Reading a minibinder interface on a PepSY-like protein

A tyrosine on one strand of the target meets both a strand and a helix of the starting binder. The target is a PepSY-like beta-lactamase inhibitor from Chitinophaga, and the binder is an 88-residue miniprotein. All structures and binding effects here come from computation, not measurement.

Target sequence: MKKHLRLPRFTKRILPLALLATFWMTKAMAAPDERLLSQFNHAFPGAEYIRWTEDQGFDIVSFTWNDTPCRIWYDKDGVLVYSLRYRQESELPLKVQLAINRKYNEKHVEGFVELTNRSGITYEVMLSDDKKYFMISATAYGDVSLKYTLRKQE

Starting binder: RRRRRRRIRLRVESPDGGEVVDVETDDDDDIDDDEERLLIFRVFRWLMLKGLSPERRRRKVREFEEELPPAVRRLYRRVVRRLEEAEE

This is the structural model for those sequences.
């Protein structure tokens, strides 16, 4: 896999696998074939809360591995083609967490990426409330600025 | 399977009283809340690239698309196209 699938920038905490339970009404709960199951269990020993679905020709598995919620899309040949990993807000530097809490009280951290360039390290953090998503930019020293908002549709 | 209509309406606002763009999709792909957050995050990442040359920005869009599940990728392309039209 290319470094894009490593998605270290995208390993953000998003709603836990408990929200995935809201999809239990689908008919795509069927288990994949034994070959894929064996491959998955070998690749992710100790995975918990495993749930398989099928959509658009993919076998999709949602699970928790090493306390991190994950989702993987396998194509018809059993090849991993997409993955998501939901990292927790605690992975932000403490000064950034404190600055967000001070300035954006009661907003949820949906995810962040760490950017490193010649000027140093910055964080692009997505927050949300019931009506909006927010993108903020932060330095490691807790200087935060709002860059964009996107309103959710009612 | 009955199609589930999903309308995603996004208004881009900046602190300077910025541009308001309504992007609406009626794609009935069934994406969950985690996939919606992934979509929104990638749209924000695209917006943060506004200072890049058009060529560099398009290259990043292709990189972002390759990391997205198909349903999210289709919505992302539609949203980005509408936002590009609003920037002209």
């Amino acid at each position: 896999m290319k470094k894009h699938l490593r998605l270290p920038r995208f390993t953000k905490r998003i709603l836990p696998l408990a929200l995935l339970a809201t999809f239990w009404m689908t008919k795509a709960m069927a288990a994949p074939d034994e070959r894929l199951l064996s491959q998955f269990n070998h690749a992710f020993p100790g995975a918990e809360y495993i749930r398989w679905t099928e959509d658009q020709g993919f076998d999709i598995v949602s699970f928790t591995w090493n306390d991190t919620p994950c989702r993987i899309w396998y194509d018809k040949d059993g090849v991993l083609v997409y993955s998501l990993r939901y990292r927790q807000e605690s992975e932000l530097p403490l000064k950034v967490q404190l600055a967000i809490n001070r300035k954006y009280n009661e907003k949820h951290v949906e995810g962040f990426v760490e950017l490193t360039n010649r000027s140093g390290i910055t964080y692009e953090v997505m927050l949300s409330d019931d009506k909006k998503y927010f993108m903020i930019s932060a330095t490691a020293y807790g200087d935060v600025s709002l860059k964009y908002t996107l309103r959710k549709q009612e | 399977r009955r199609r589930r209509r999903r309308r995603i309406r996004l208004r881009v606002e900046s602190p300077d009283g910025g541009e308001v763009v309504d992007v609406e999709t009626d794609d009935d792909d069934d994406i969950d809340d985690d996939e919606e957050r992934l979509l929104i995050f990638r749209v924000f990442r695209w917006l943060m690239l506004k200072g890049l040359s058009p060529e560099r920005r398009r290259r990043k869009v292709r990189e972002f698309e390759e990391e997205l599940p198909p349903a999210v990728r289709r919505l992302y392309r539609r949203v980005v196209r509408r936002l590009e039209e609003a920037e002209e």

That tyrosine is target Tyr148. The binder's first strand pairs with target Thr149 beside it, while its first helix lies over target Met126, Met135 and Leu150. Every mutation is in the binder, and each mutant is made from, and compared with, the best design so far.

1. Problem: Binder Arg11 grazes target Thr149, Leu150 and Arg151, while Phe41, in the first helix, rests on target Phe112, Val113, Met126 and Met135. Are Arg11Leu and Phe41Leu predicted to improve recognition? Solution: No, predicted recognition worsens. The binder shifts, Leu11 remains peripheral, and Leu41 reaches target Tyr86 and Met126. Leucine may cover this broad hydrophobic patch less well than a ring, though neither mutation is tested alone.

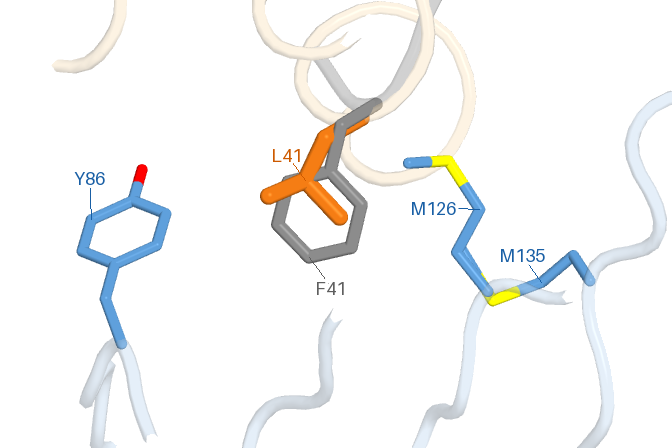
Phe41Leu with target Tyr86, Met126 and Met135, showing the old side chain in gray, the new in orange and the target's in blue. These views use one predicted model apiece and draw its polar contacts as dashes; the discussion ignores those that don't recur across predictions.

2. Problem: Binder Arg37 forms a salt bridge with target Glu110, and Phe41 covers the hydrophobic patch. In the third helix, Pro70 contacts target Phe58 and Arg74 brushes target Gln56. Is the mutant with Arg37Tyr, Phe41Tyr, Pro70Ala and Arg74Val predicted to be the better binder? Solution: No, it is predicted to be far worse, with no reliable placement. Losing a charge pair and putting a hydroxyl among nonpolar groups are both plausible causes.

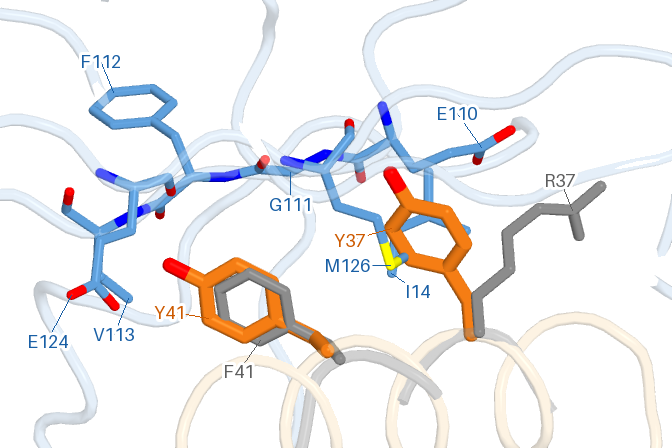
Phe41Tyr and Arg37Tyr with target Glu110, Phe112, Val113 and Met126.

3. Problem: In the first helix, Glu36 hydrogen-bonds to target Tyr133, and Phe44 nestles among target Met126, Tyr133, Phe134, Met135 and Tyr148 through Leu150. Will the modelled binding be less tight after Glu36Leu and Phe44Tyr? Solution: Yes, much less tight, and no convincing complex emerges. The enclosed site may not accommodate a hydroxyl, although the loss of Glu36's hydrogen bond could also matter.

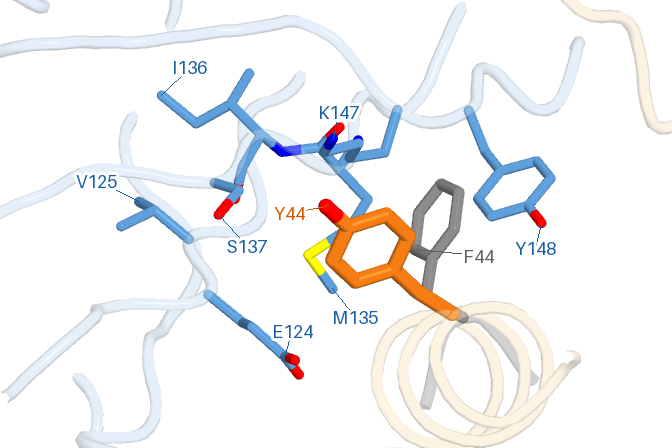
Phe44Tyr with target Glu124, Met135, Ser137 and Tyr148.

4. Problem: Binder Lys50, in a loop, only skims target Tyr148, and Glu63, in the second helix, has no lasting contact. Would Lys50Glu with Glu63Tyr be expected to bind better or worse? Solution: Better, by prediction, and both mutations are carried forward. In a shifted pose, Glu50 hydrogen-bonds to target Tyr148 and Tyr63 lies against target Phe58. Each turns a nearly idle position into a contact, so either could be responsible.

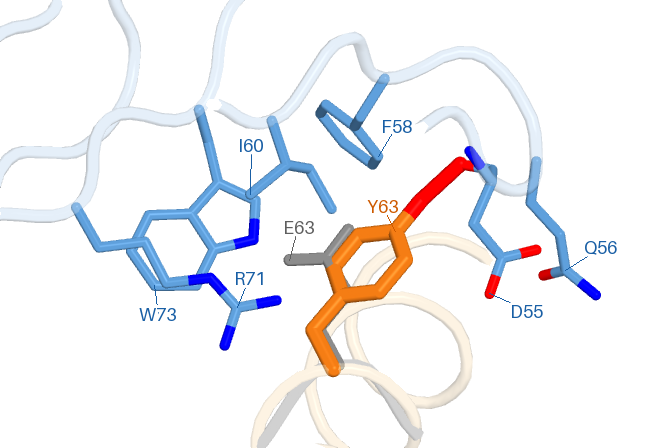
Glu63Tyr with target Asp55, Phe58, Arg71 and Trp73.

5. Problem: Leu47, late in the first helix, leans on target Tyr148 and hydrogen-bonds to it through the backbone. Is Leu47Ala likely to strengthen binding? Solution: No, it is predicted to weaken it, and leucine stays. Ala47 keeps both interactions. Elsewhere, binder Arg7 leaves target Gln153 and binder Phe64 gains target Arg71 and Leu84, but the contacts offer no clear explanation.

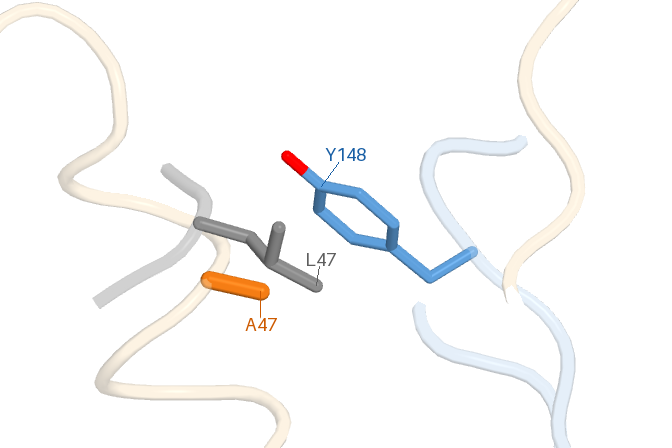
Leu47Ala beside target Tyr148.

6. Problem: Glu67, in the second helix, forms a salt bridge with target Arg71. Is the computed effect of Glu67Asp on affinity positive, negative or null? Solution: Essentially null, and the mutation is not kept. The pose shifts and the shorter Asp67 still pairs with target Arg71, suggesting that either acid can serve.

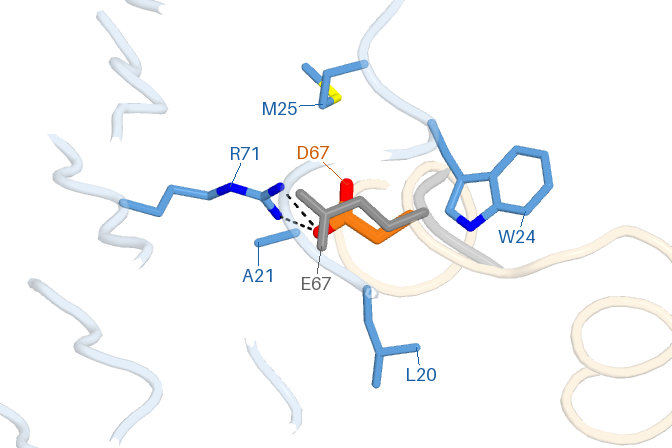
Glu67Asp with target Leu20, Trp24, Met25 and Arg71.

7. Problem: Binder Phe44 fills the pocket around target Met135 and Leu150, while Arg45 contacts target Tyr82 and pairs with target Glu124. Do Phe44Leu and Arg45Leu confer improved recognition in the model? Solution: No, modelled recognition worsens greatly, and the binder finds no dependable position. Leucine cannot replace the salt bridge and offers less bulk than phenylalanine, but this mutant cannot separate those effects.

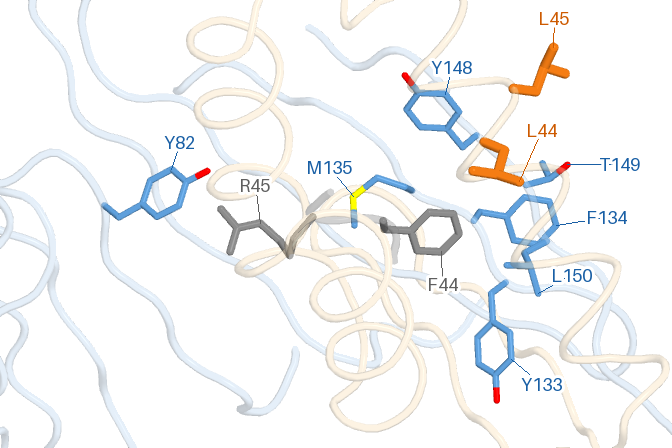
Phe44Leu and Arg45Leu with target Tyr82, Met135, Tyr148 and Leu150.

8. Problem: Ile8, on the first strand, touches target Leu150, and Leu47 sits against target Tyr148. Is the mutant with Ile8Glu and Leu47Ala predicted to be the better binder? Solution: No, it is predicted to be far worse, and its placement is uncertain. Leu47Ala alone costs less in this same design, so Ile8Glu probably adds harm, perhaps by putting a charge where a nonpolar side chain supports the interface or the fold.

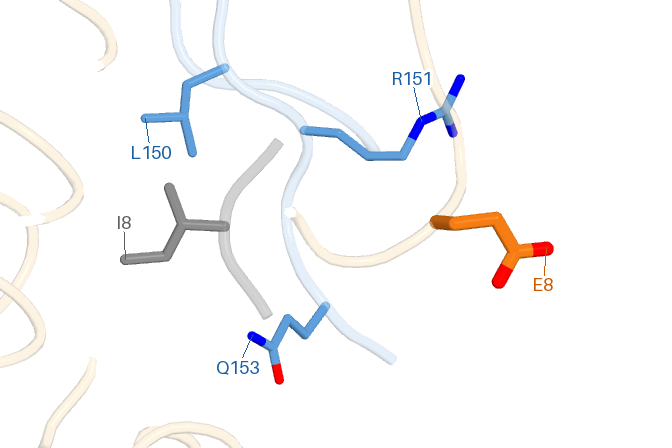
Ile8Glu with target Leu150, Arg151 and Gln153.

9. Problem: Arg42, in the first helix, makes no persistent target contact, and Glu67 pairs with target Arg71. Is the target expected to be held less tightly after Arg42Ile and Glu67Asp? Solution: No, the prediction is tighter binding, and both are kept. The binder moves, Asp67 meets target Leu20, and the first strand gains a backbone hydrogen bond from Glu13 to target Thr149. Since Glu67Asp alone is neutral, Arg42Ile probably contributes, though indirectly, because Ile42 has no steady partner either.

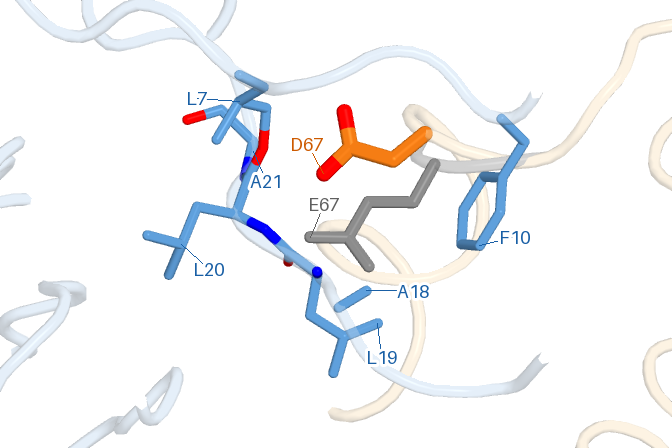
Glu67Asp with target Ala18, Leu19, Leu20 and Ala21.

10. Problem: Binder Val12 lies on target Tyr148 and Leu150, with Phe44 in the adjoining pocket. In the second helix, Lys60 brushes target Arg71, Trp73 and Tyr82, and Phe64 contacts target Leu19. Would Val12Ala, Phe44Ala, Lys60Tyr and Phe64Asn together give better or worse computed binding? Solution: Far worse computed binding, without a trustworthy pose. Stripping hydrophobic bulk from several sites probably leaves too little packing, though no single mutation can be blamed.

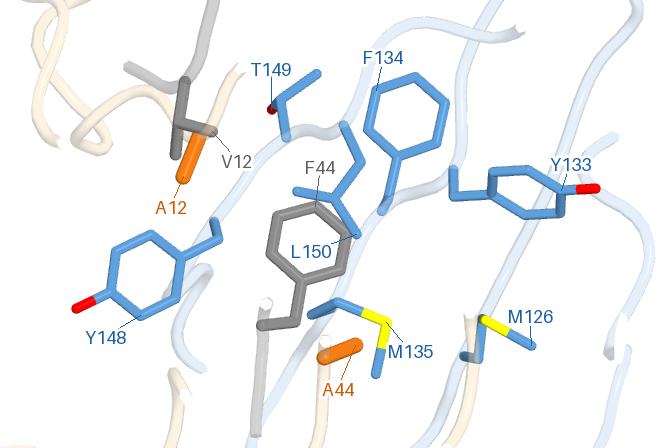
Phe44Ala and Val12Ala with target Met126, Met135, Tyr148 and Leu150.

11. Problem: At the end of the first strand, Ser14 grazes target Lys147, and the following Pro15 contacts target Leu146 and Lys147. Binder Ile42 lacks a steady partner, and Phe44 occupies the pocket. Are Ser14Asn, Pro15Ala, Ile42Gln and Phe44Leu likely to strengthen binding? Solution: Yes, stronger binding is predicted, and this becomes the best design so far. Asn14 touches the target only lightly, Gln42 hydrogen-bonds to target Tyr86, and Leu44 contacts target Met135 and Leu150. New backbone hydrogen bonds join binder Ala15 to target Lys147 and binder Arg11 to target Arg151. Alanine has the backbone NH that proline lacks, which may extend the strand pairing. The credit cannot be divided, but leucine is evidently tolerated at 44, casting suspicion on Arg45Leu in mutant 7.

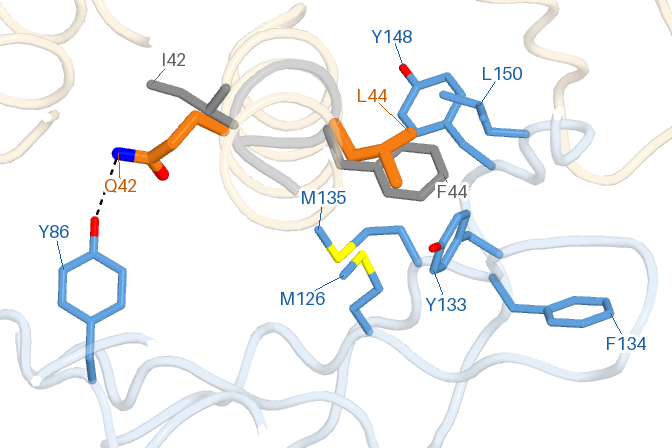
Phe44Leu and Ile42Gln with target Tyr86, Met126, Met135 and Leu150.

12. Problem: Binder Leu44 rests on target Met135 and Leu150, and Lys60 just reaches target Tyr82. Is the predicted effect of Leu44Gly and Lys60Ser on affinity positive, negative or null? Solution: Negative, so neither is kept. Gly44 scarcely meets target Met135, Ser60 has no regular contact, and in the shifted pose binder Val12 leaves target Tyr148. Glycine probably leaves the pocket empty and may loosen the helix.

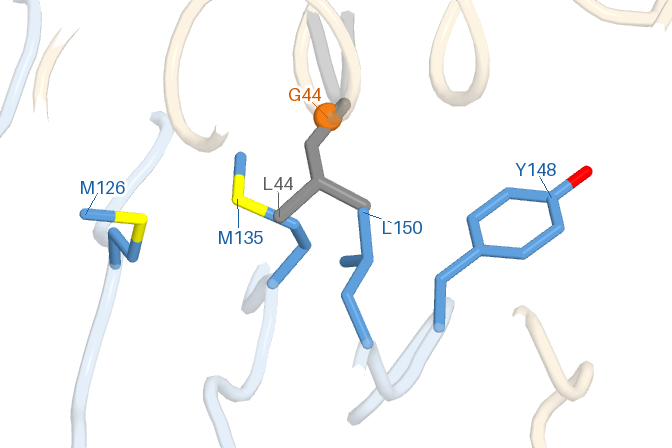
Leu44Gly with target Met126, Met135, Tyr148 and Leu150.

13. Problem: Leu38, in the first helix, has no consistent target contact, while Leu44 touches target Met135 and Leu150. Are Leu38Lys and Leu44Glu expected to improve recognition? Solution: No, predicted recognition is much poorer, with no settled binding mode. Burying a carboxylate among nonpolar side chains is costly, making Leu44Glu the likelier cause.

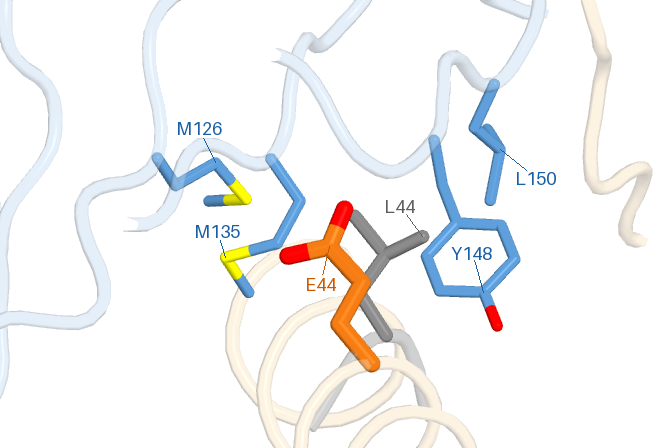
Leu44Glu with target Met126, Met135, Tyr148 and Leu150.

14. Problem: Binder Glu13 and Ala15 pair with the target's backbone, and Glu13 also forms a salt bridge with target Arg151. In the first helix, Ile40 contacts target Tyr133 and Leu150, and Met48 lies among target Glu124, Met135, Ser137, Lys147 and Tyr148. Is the mutant with Glu13Gln, Ala15Val, Ile40Met and Met48Arg predicted to be the better binder? Solution: No, it is predicted to be far worse and cannot be placed reliably. Arginine may fit poorly in methionine's niche, and glutamine gives up a charge pair, but the causes are entangled.

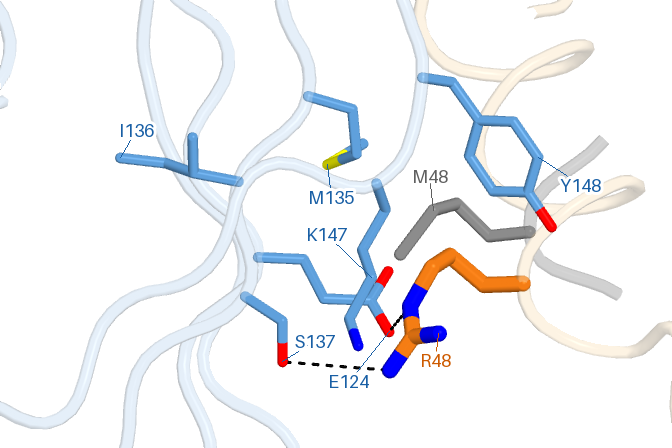
Met48Arg with target Glu124, Met135, Lys147 and Tyr148.

15. Problem: Binder Leu44 sits against target Met135 and Leu150. Will computed binding be less tight after Leu44Tyr? Solution: Yes, far less tight, with no credible pose, and here the mutation stands alone. Phenylalanine fits in earlier designs, so the hydroxyl's extra length and polarity are likelier problems than the ring, in agreement with mutant 3.

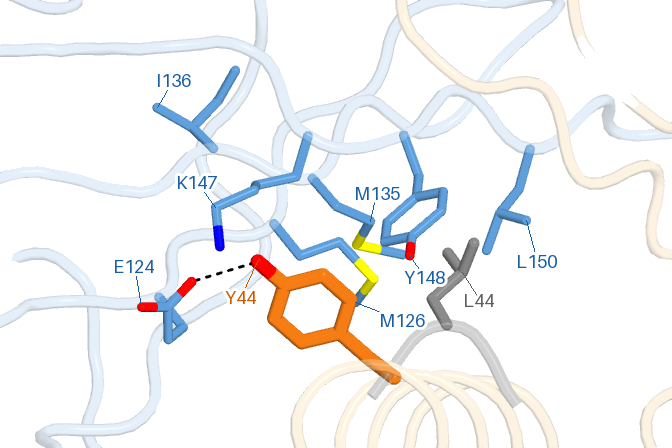
Leu44Tyr with target Glu124, Met126, Met135 and Tyr148.

16. Problem: Binder Leu44 and Met48, one helical turn apart, both touch target Met135, and Met48 also reaches target Glu124 and Tyr148. Would Leu44Ile with Met48Trp be expected to bind better or worse? Solution: Much worse, by prediction, and no well-defined complex results. Both replacements are hydrophobic, so shape is the probable issue: isoleucine branches near the backbone, and tryptophan is bulky and rigid. Either could be at fault.

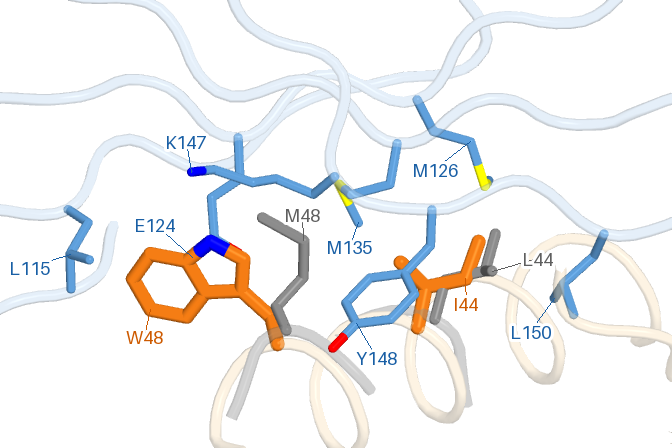
Met48Trp and Leu44Ile with target Glu124, Met126, Met135 and Tyr148.

17. Problem: Binder Leu47 still contacts target Tyr148 and makes its backbone hydrogen bond there. Is Leu47Ala likely to strengthen binding in the present design? Solution: Yes, it is predicted to, and it is kept. Ala47 preserves both interactions, while binder Asn14 settles on target Tyr148, Glu13 pairs with target Lys132, and Leu38 meets target Leu17. The reversal from mutant 5 suggests that the intervening mutations alter what fits here, though the contacts do not establish how.

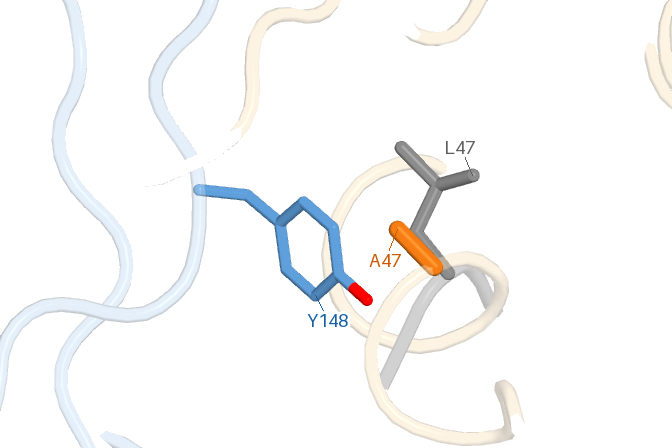
Leu47Ala next to target Tyr148.

Mutant 17 is the best design overall, with a confidently modelled interface and far better predicted binding than the start. It carries Ser14Asn, Pro15Ala, Arg42Gln, Phe44Leu, Leu47Ala, Lys50Glu, Glu63Tyr and Glu67Asp.

Final binder: RRRRRRRIRLRVENADGGEVVDVETDDDDDIDDDEERLLIFQVLRWAMLEGLSPERRRRKVRYFEEDLPPAVRRLYRRVVRRLEEAEE

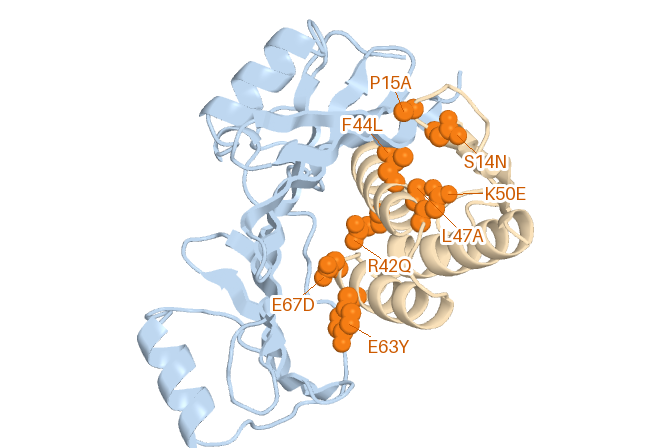
The final complex, with the target pale blue, the binder pale orange and side chains that differ from the start as orange spheres.

The predictions favor a binder strand whose residues 11, 13 and 15 pair with the backbone of target Arg151, Thr149 and Lys147, with nonpolar Leu10 and Val12 over target Leu150. Beside it, they favor a helix presenting Ile40, Phe41, leucine or phenylalanine at 44, and flexible Met48 to the hydrophobic surface around target Met126, Met135 and Tyr148. The preferred size at 47 depends on the surrounding design.

At the rim, the favored design pairs binder Arg37 with target Glu110, Arg45 with target Glu124, and Asp67 with target Arg71. Binder Glu50 hydrogen-bonds to target Tyr148, and Tyr63 lies on target Trp73.

The clearest thing to avoid is tyrosine at 44. With less certainty, because the mutations come in groups, the predictions also disfavor charged or very small residues at 44, arginine or tryptophan at 48, an acid at 8, replacing Phe41, and removing the flanking arginines at 37 and 45.